# Fitting a nanobody to a HicB family protein

How can a nanobody grip a site made of helices and an adjoining loop, where oily side chains lie among polar and charged ones? Covering nonpolar surface pays only when the shapes match, and burying a polar group is costly unless it finds a partner. The target here is a HicB family protein from Xanthomonadaceae, possibly just one domain of it.

Target sequence: MNVRPIAKPPGLAIGSLSVGVAEQDGHFYAEVPPLGRLSGSSLEGLAAAVSDALQAFQERGRALEANELERALEVAHKHRRESLARLAQHATLETAREHRVAALRYAVLVLLFMPLLKQSAPAWRLGR

Starting nanobody: EVQLVESGGGLVQAGGSLRLSCVASGIDLTGLILAWYRQPPGNERDWVATIFLGITKYADSVKGRFTVSRDNAKNTLYLQMNSLEPEDTATYYCWDIIRGIWGQGTLVTVSS

A model of the two together, with the target as the first chain:
């Protein structure tokens, strides 16, 4: 597989959720450290892989930290919006690629967040 | 300003059907993560259903009876409720997960 490696930060923030993503030759990839590397031949295929991996993780009695997920999702949402604005201002291959990456990272984080919706009385929110 | 408005609630006999709507204004629906919750009288809000990227999730108590869908042209999230039971009696809310915003709710009463 000719997958360009997902760049990782040189340091590791304790308790931080770090989600890497890539799109190459019509394939979609996500690196979610507690879940590993996931892929699909479509966005829906990647979504299914992420959903399945998260379910297996939870069936082993483990959970992603809710506050870190909420923070990561808020940041990813902002980056998605900002990259879309840059693309609208200057439509180039680089700005299009930046937006696609931001949108993909956002989508993966949404999928990771969906199981938290099973909680009654939601005490969490992603921002205001 | 983002606003969520639920509608479609009412009184229905057991076994009947209703379709609830949640109209979002002030934001593009493609940037929203919306879910349906319900609050039975005297109880906490419980999750009902979510849809994103072809992934749908339902609470076990409604699976097979409720269907969530969205119409991006109308900026609207739907909850189709079939085979209603008295235990489905609740105020139903749509929820903007990103902003932590609830609508005002729409009351569904299912009589036996």
């Amino acid at each position: 597989m000719n997958v360009r490696p997902i760049a990782k930060p040189p340091g590791l923030a304790i308790g931080s959720l770090s989600v890497g993503v890539a799109e190459q030759d019509g394939h979609f990839y996500a690196e979610v450290p507690p879940l590993g590397r996931l892929s699909g031949s479509s966005l829906e295929g990647l979504a299914a892989a992420v959903s399945d991996a998260l379910q297996a993780f939870q069936e082993r009695g483990r959970a992603l930290e809710a506050n870190e997920l909420e923070r990561a999702l808020e940041v990813a949402h902002k980056h998605r919006r900002e990259s879309l604005a840059r693309l609208a201002q200057h439509a180039t291959l680089e700005t299009a690629r930046e937006h696609r990456v931001a949108a993909l990272r956002y989508a993966v984080l949404v999928l990771l967040f969906m199981p938290l919706l099973k909680q009654s009385a939601p005490a969490w929110r992603l921002g205001r | 300003e983002v606003q969520l408005v639920e509608s479609g609630g009412g009184l229905v006999q057991a076994g009947g059907s209703l379709r609830l709507s949640c109209v979002a204004s002030g934001i593009d629906l493609t940037g929203l993560i919306l879910a349906w919750y319900r609050q039975p009288p005297g109880n906490e809000r419980d999750w009902v259903a979510t849809i994103f990227l072809g992934i749908t999730k339902y609470a076990d108590s409604v699976k097979g009876r409720f269907t969530v869908s969205r119409d991006n042209a109308k900026n609207t999230l739907y909850l189709q409720m079939n085979s209603l039971e008295p235990e489905d009696t609740a105020t139903y809310y749509c929820w903007d997960i990103i902003r932590g915003i609830w609508g005002q709710g729409t009351l569904v009463t299912v009589s036996s």

All structures and binding changes below are computed by a model that judges predicted interfaces, and none is measured. Numbering runs sequentially along each chain rather than following an antibody scheme. Each round edits the nanobody and is compared with the running best, initially the starting design.

## The CDR2 and CDR3 contacts

What happens when Ile55 changes to Val in CDR2? The edit is predicted to stabilize the complex, and it joins the running best. Isoleucine rests against the target's Ala47, Leu111 and Met114. Valine keeps that company and adds Ser51, which suggests that the shorter branched side chain sits more comfortably against these helices.

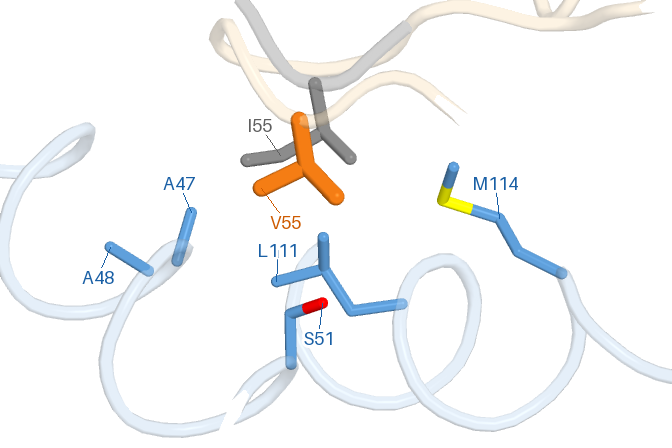
Ile55 to Val near the target's Ala47, Ser51, Leu111 and Met114, with the old side chain gray, the new one orange and target residues blue. The close-ups each come from a single predicted structure, whose polar contacts are dashed; the description keeps to bonds found in a majority of the models.

How does Gly31 to Phe in CDR1 fare alongside Ile98 to Leu in CDR3? The pair is predicted to be neutral and is not kept. Phe31 retains glycine's backbone hydrogen bond to the target's Tyr106 and adds packing against that residue and Arg80. Leu98 keeps isoleucine's partners, His77, Tyr106 and Leu126, while reaching Leu73 and forming a backbone hydrogen bond with Gly127. The added contacts do not explain the flat result.

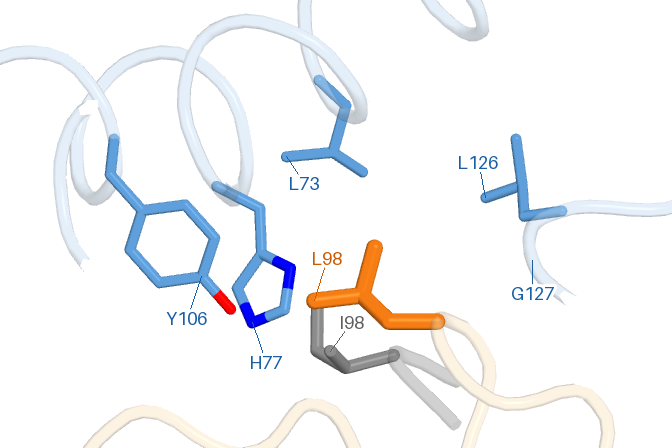
Ile98 to Leu beside the target's Leu73, His77, Tyr106, Leu126 and Gly127.

What does Gly100 to Asp do in CDR3? It is expected to reduce affinity, so glycine stays. Gly100 only grazes the target's Arg125. An acid near arginine might seem attractive, but the variant has no reliable modelled pose. The loop may need glycine's backbone freedom.

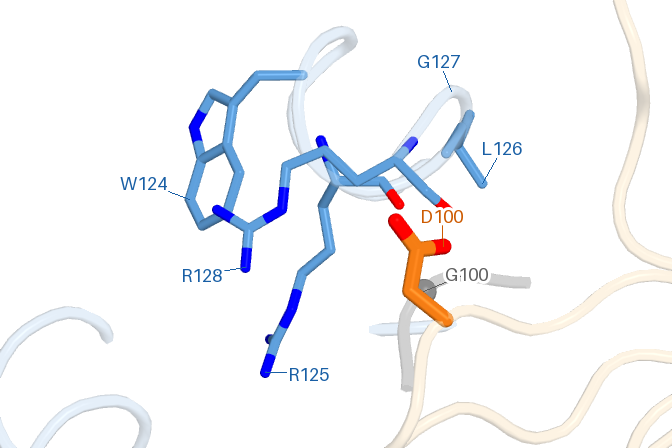
Gly100 to Asp near the target's Trp124, Arg125 and Leu126.

What follows from Lys57 to Gln in CDR2? The edit is predicted to be neutral, leaving the running best unchanged. Lysine's hydrogen bond to the target's Ser51 gives way to glutamine lying against Met114. The nanobody's Tyr37 also loses its hydrogen bond to the backbone of the target's Leu117. These changes may roughly cancel.

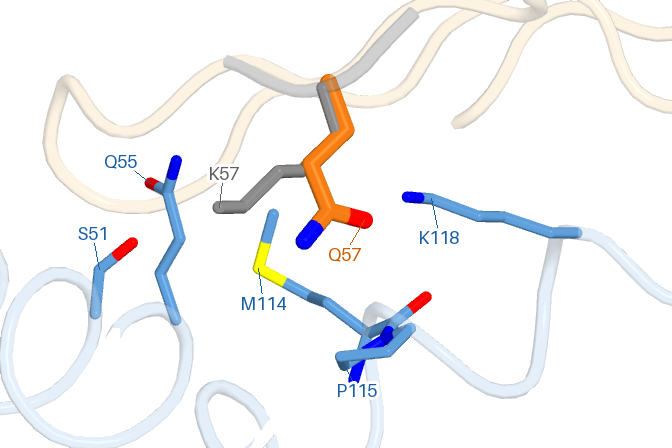
Lys57 to Gln near the target's Ser51, Met114 and Lys118.

And if Lys57 to Gln comes with Ile97 to Phe in CDR3? Together they are expected to enhance affinity, and both are carried forward. Gln57 makes the same trade as before. Phe97 keeps isoleucine's contacts with the target's Phe113, Leu117 and Trp124 and extends to Leu73, although the nanobody's Thr50 leaves Leu117. Since glutamine alone is neutral, the gain probably comes from the ring covering this hydrophobic patch.

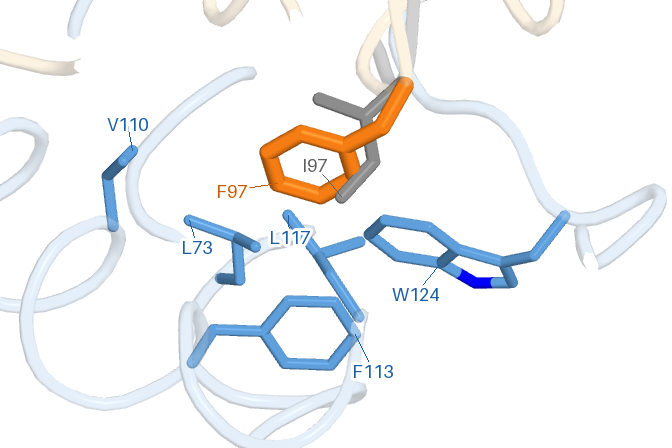
Ile97 to Phe among the target's Leu73, Phe113, Leu117 and Trp124.

## CDR1 and CDR2 along the helices

How does the complex respond to Leu53 to Gly in CDR2? This edit is predicted to be strongly deleterious and is dropped. Leucine leans on the target's Ala47, whereas the glycine variant cannot be placed with confidence. Removing the side chain may both uncover nonpolar surface and loosen the loop.

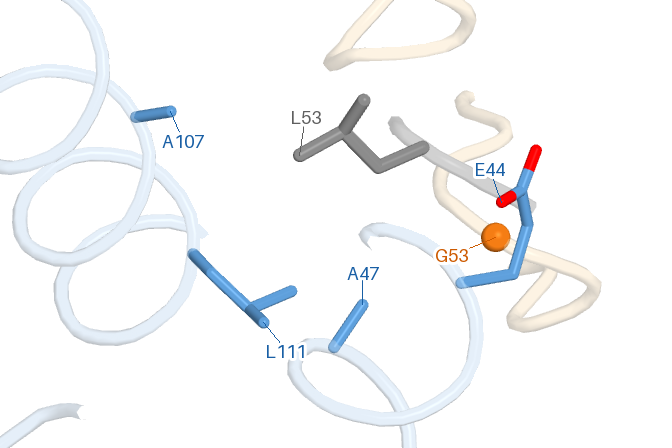
Leu53 to Gly near the target's Glu44, Ala47 and Leu111.

What about Phe52 to Trp with Leu53 to Lys? The pair is predicted to destabilize the complex severely, and neither is kept. Phe52 normally nestles among the target's Ala107, Val110, Leu111 and Met114, with Leu53 on Ala47. No dependable pose emerges for the variant. A larger ring could crowd the site, or a charge could suit the alanine poorly, but the two effects cannot be separated.

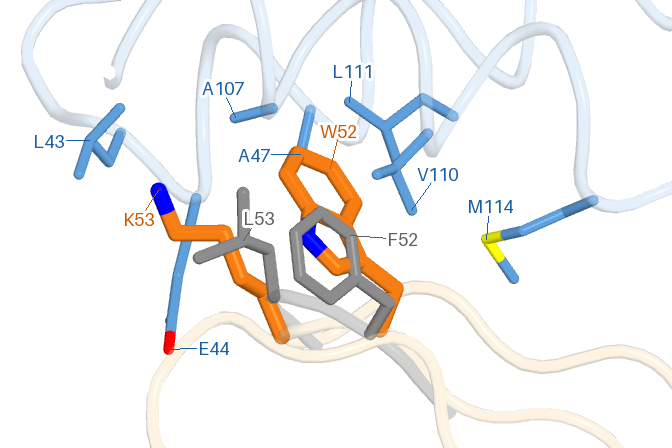
Phe52 to Trp and Leu53 to Lys, laid onto the earlier design's pose, near the target's Ala47, Ala107, Val110, Leu111 and Met114.

What comes of Gly31 to Phe with Ile33 to Pro, both in CDR1? The combination is predicted to be beneficial and becomes the running best. Phe31 preserves the backbone hydrogen bond to the target's Tyr106 and lays its ring against Leu43, Ala103, Tyr106 and Ala107. Pro33 keeps isoleucine's contact with Val110 but gives up Leu117. Proline may shape the loop to present the ring, though neither edit is tested alone.

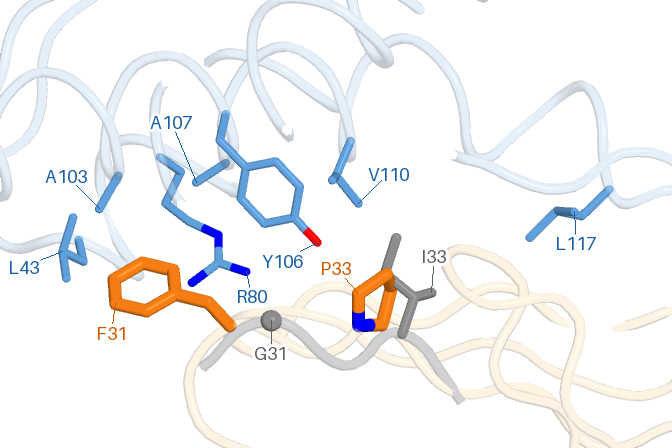
Gly31 to Phe and Ile33 to Pro near the target's Leu43, Ala103, Tyr106, Ala107 and Val110.

Where do Phe52 to Arg and Ile98 to Val lead? They are expected to reduce affinity sharply, and both are discarded. Beforehand, Phe52 fills its nonpolar site, while Ile98 touches the target's His77, Tyr106 and Leu126 and shares a backbone hydrogen bond with Leu126. Afterward, the pose is uncertain. Placing arginine's charge among oily residues is a plausible cost, but the shorter valine may contribute.

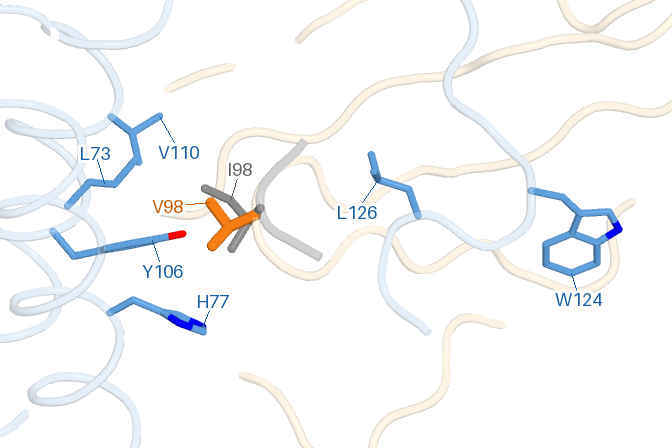
Ile98 to Val near the target's His77, Tyr106 and Leu126.

What is the effect of Phe31 to Leu with Val55 to Ala? The prediction is strongly deleterious, so the running best stands. Leu31 holds the backbone hydrogen bond to the target's Tyr106 but loses all of the ring's packing. Ala55 merely brushes Ala47, Ser51 and Leu111, against which valine fits. Both positions appear underfilled, and either could drive the loss.

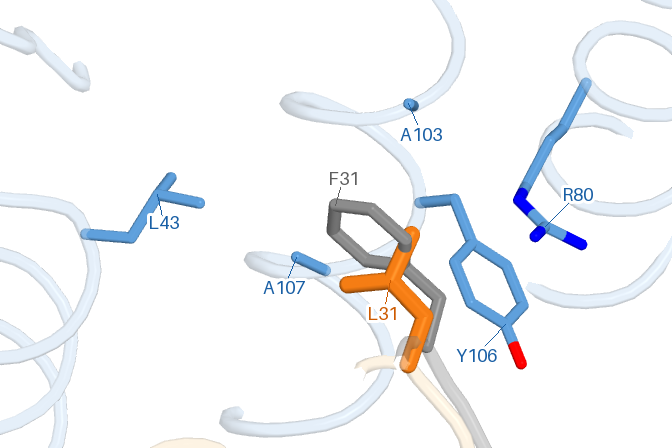
Phe31 to Leu near the target's Leu43, Ala103, Tyr106 and Ala107.

How does Val55 to Tyr fare by itself? It is predicted to destabilize the complex greatly and is rejected. Tyrosine keeps the target's Ser51 and Leu111 and touches Met114, but leaves Ala47. Over in CDR1, Phe31 loses its contact with the target's Ala103 and both its packing and hydrogen bond with Tyr106. The bulky ring seems to shift the nanobody, disturbing another loop.

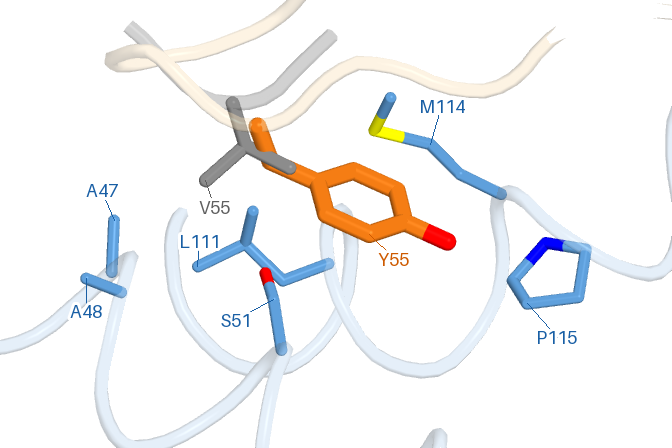
Val55 to Tyr near the target's Ala47, Ser51, Leu111 and Met114.

What happens with Thr50 to Glu and Phe52 to Tyr in CDR2? A large drop in affinity is expected, and neither edit survives. Thr50 ordinarily touches the target's Met114, which also borders Phe52, but the variant yields no trustworthy pose. A carboxylate and a hydroxyl would each be costly to bury on this greasy surface, so either could be responsible.

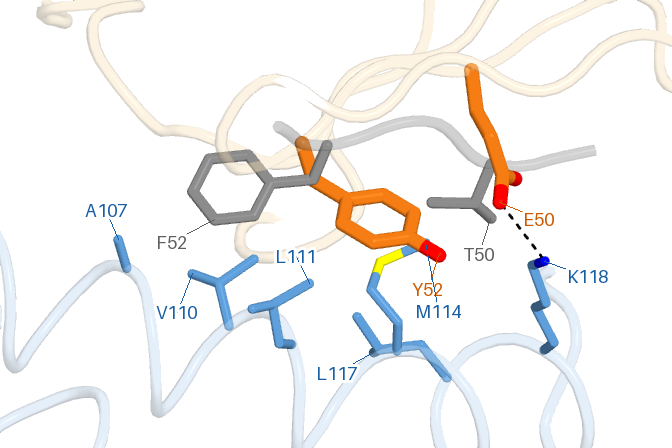
Thr50 to Glu and Phe52 to Tyr near the target's Val110, Leu111, Met114 and Leu117.

## CDR3 and the patch around the target's Trp124

What if Val55 to Tyr is paired with Phe97 to Leu? The pair is predicted to be highly deleterious and is set aside. Tyr55 now hydrogen-bonds to the target's Ser51, but again leaves Ala47, and Phe31 again loses packing. Leu97 retains the target's Phe113 and Leu117 while surrendering Val110 and Trp124. Tyr55 alone already carries a large predicted penalty, so leucine's share is unclear.

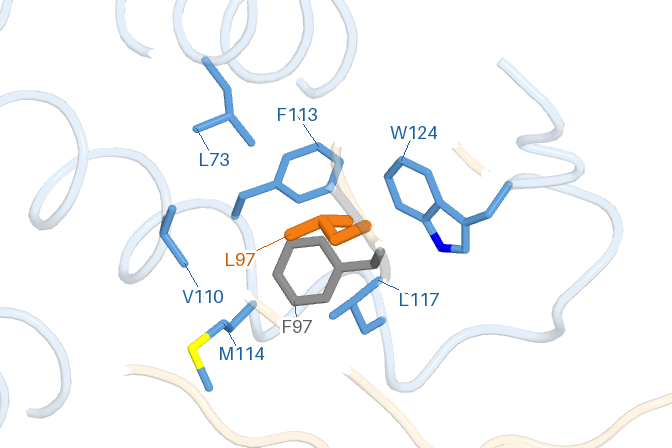
Phe97 to Leu near the target's Val110, Phe113, Leu117 and Trp124.

How do Val55 to Met and Phe97 to Tyr work together? They are predicted to destabilize the complex markedly, so the running best holds. Met55 adds the target's Ala48 and Met114 to valine's partners, but the nanobody's Thr50 and Leu53 lose their packing and Tyr37 its hydrogen bond. Tyr97 keeps the target's Leu117 and Trp124, dropping Val110 and Phe113. The long methionine may displace CDR2, though this round cannot assign the blame.

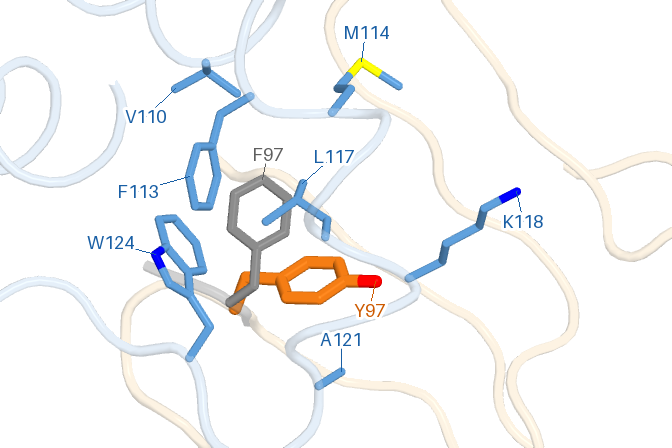
Phe97 to Tyr near the target's Val110, Phe113, Met114, Leu117 and Trp124.

What does Phe97 to Tyr do alone? It is expected to enhance affinity and enters the running best. Tyrosine again keeps the target's Leu117 and Trp124 without Val110 and Phe113, but now its backbone hydrogen-bonds to that of Leu126. This bond, which does not involve the new hydroxyl, may outweigh the loss of the nanobody's Tyr37 hydrogen bond and of some packing by Trp95 and Trp102. The result also points to Met55 as the previous round's liability.

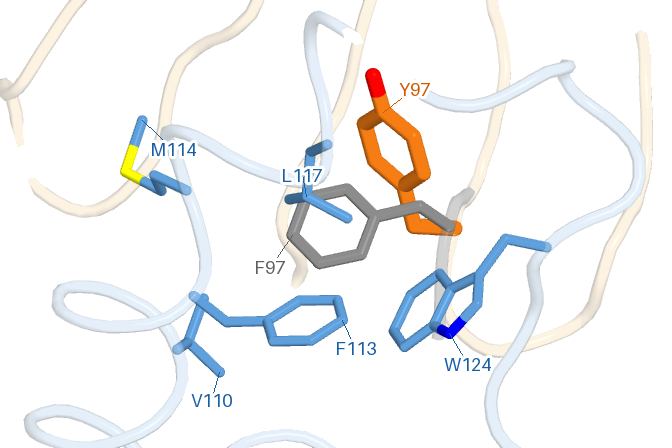
Phe97 to Tyr beside the target's Val110, Phe113, Leu117 and Trp124.

What results from Tyr97 to Phe with Ile98 to Leu? The pair is predicted to be deleterious and is not adopted. Phe97 gains the target's Leu73 and Val110 but loses the backbone bond to Leu126. Leu98 adds the target's Tyr106 to its Leu126 contact, and the nanobody's Tyr37 recovers its hydrogen bond. These gains apparently fail to make up for giving up tyrosine.

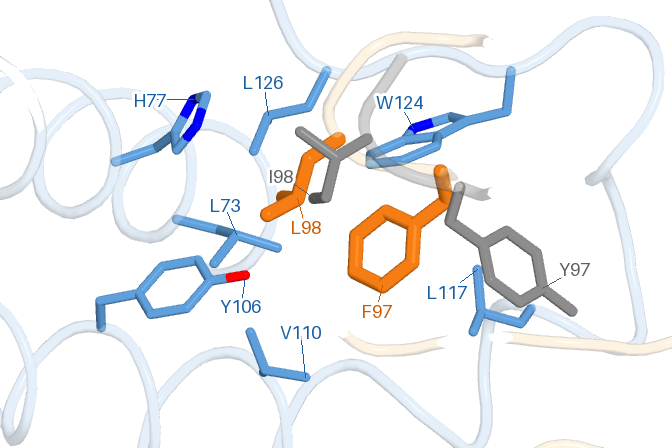
Tyr97 to Phe and Ile98 to Leu near the target's Leu73, Tyr106, Val110, Trp124 and Leu126.

And Thr50 to Ser with Tyr97 to Phe? Affinity is expected to fall, so both are left out. Serine, like threonine, hardly reaches the target's Met114 and Leu117. Phe97 trades Trp124 for Phe113 and lacks the backbone bond to Leu126, while the nanobody's Val55 slips off Met114. Reversing the tyrosine edit could account for the decline, leaving serine's effect unknown.

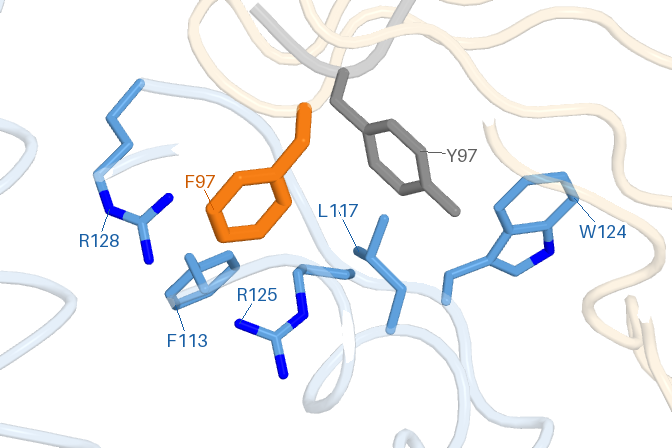
Tyr97 to Phe near the target's Phe113, Leu117 and Trp124.

How does Asp28 to Thr in CDR1 combine with Ile98 to Leu? The edits are predicted to destabilize the complex and are not retained. Neither residue at position 28 makes lasting contact with the target. Leu98 keeps the target's Leu126 and adds His77, but Phe31 loses its hydrogen bond to Tyr106 and its packing on Ala107. Asp28 might help shape CDR1, although the cause is not isolated.

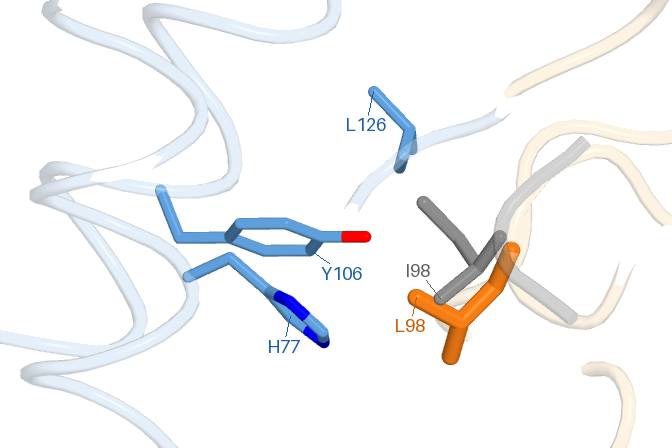
Ile98 to Leu near the target's His77, Tyr106 and Leu126.

## The whole interface

The best design overall carries Gly31 to Phe, Ile33 to Pro, Ile55 to Val, Lys57 to Gln and Ile97 to Tyr. It is predicted to bind far more strongly than the starting nanobody, and its interface is modelled with confidence.

Final nanobody: EVQLVESGGGLVQAGGSLRLSCVASGIDLTFLPLAWYRQPPGNERDWVATIFLGVTQYADSVKGRFTVSRDNAKNTLYLQMNSLEPEDTATYYCWDYIRGIWGQGTLVTVSS

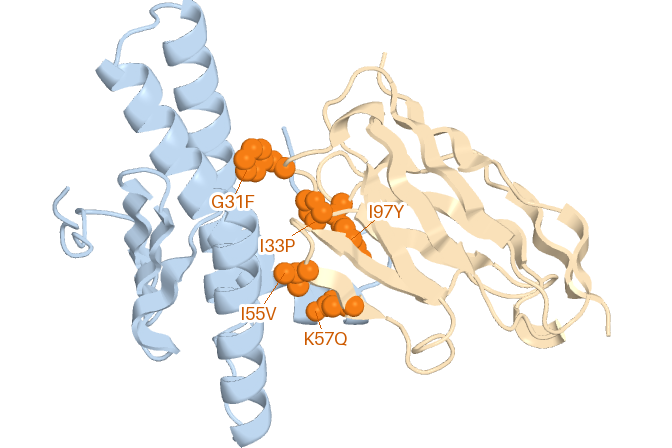
The whole final complex, with the target pale blue, the nanobody pale orange and side chains that differ from the start as orange spheres.

The predictions favor nonpolar side chains sized closely to the target's helices. In CDR1, they favor Phe31 together with Pro33, with the ring against the target's Leu43, Arg80, Ala103, Tyr106 and Ala107 and the backbone bonded to Tyr106. In CDR2, they favor Phe52 among the target's Ala107, Val110, Leu111 and Met114, Leu53 on Ala47, and a compact, branched valine at position 55. Position 57 tolerates lysine or glutamine. In CDR3, they favor an aromatic residue at position 97, preferably tyrosine, against the target's Leu117 and Trp124 and with a backbone bond to Leu126.

The same predictions argue against bulky or long side chains at nanobody position 55, stripping Leu53 to glycine, and putting aspartate in place of Gly100. Every variant replacing Phe52 fares much worse and none replacing Ile98 gains, though each carries another edit. Above all, they favor side chains that fill their own site without pulling the other loops away from the target.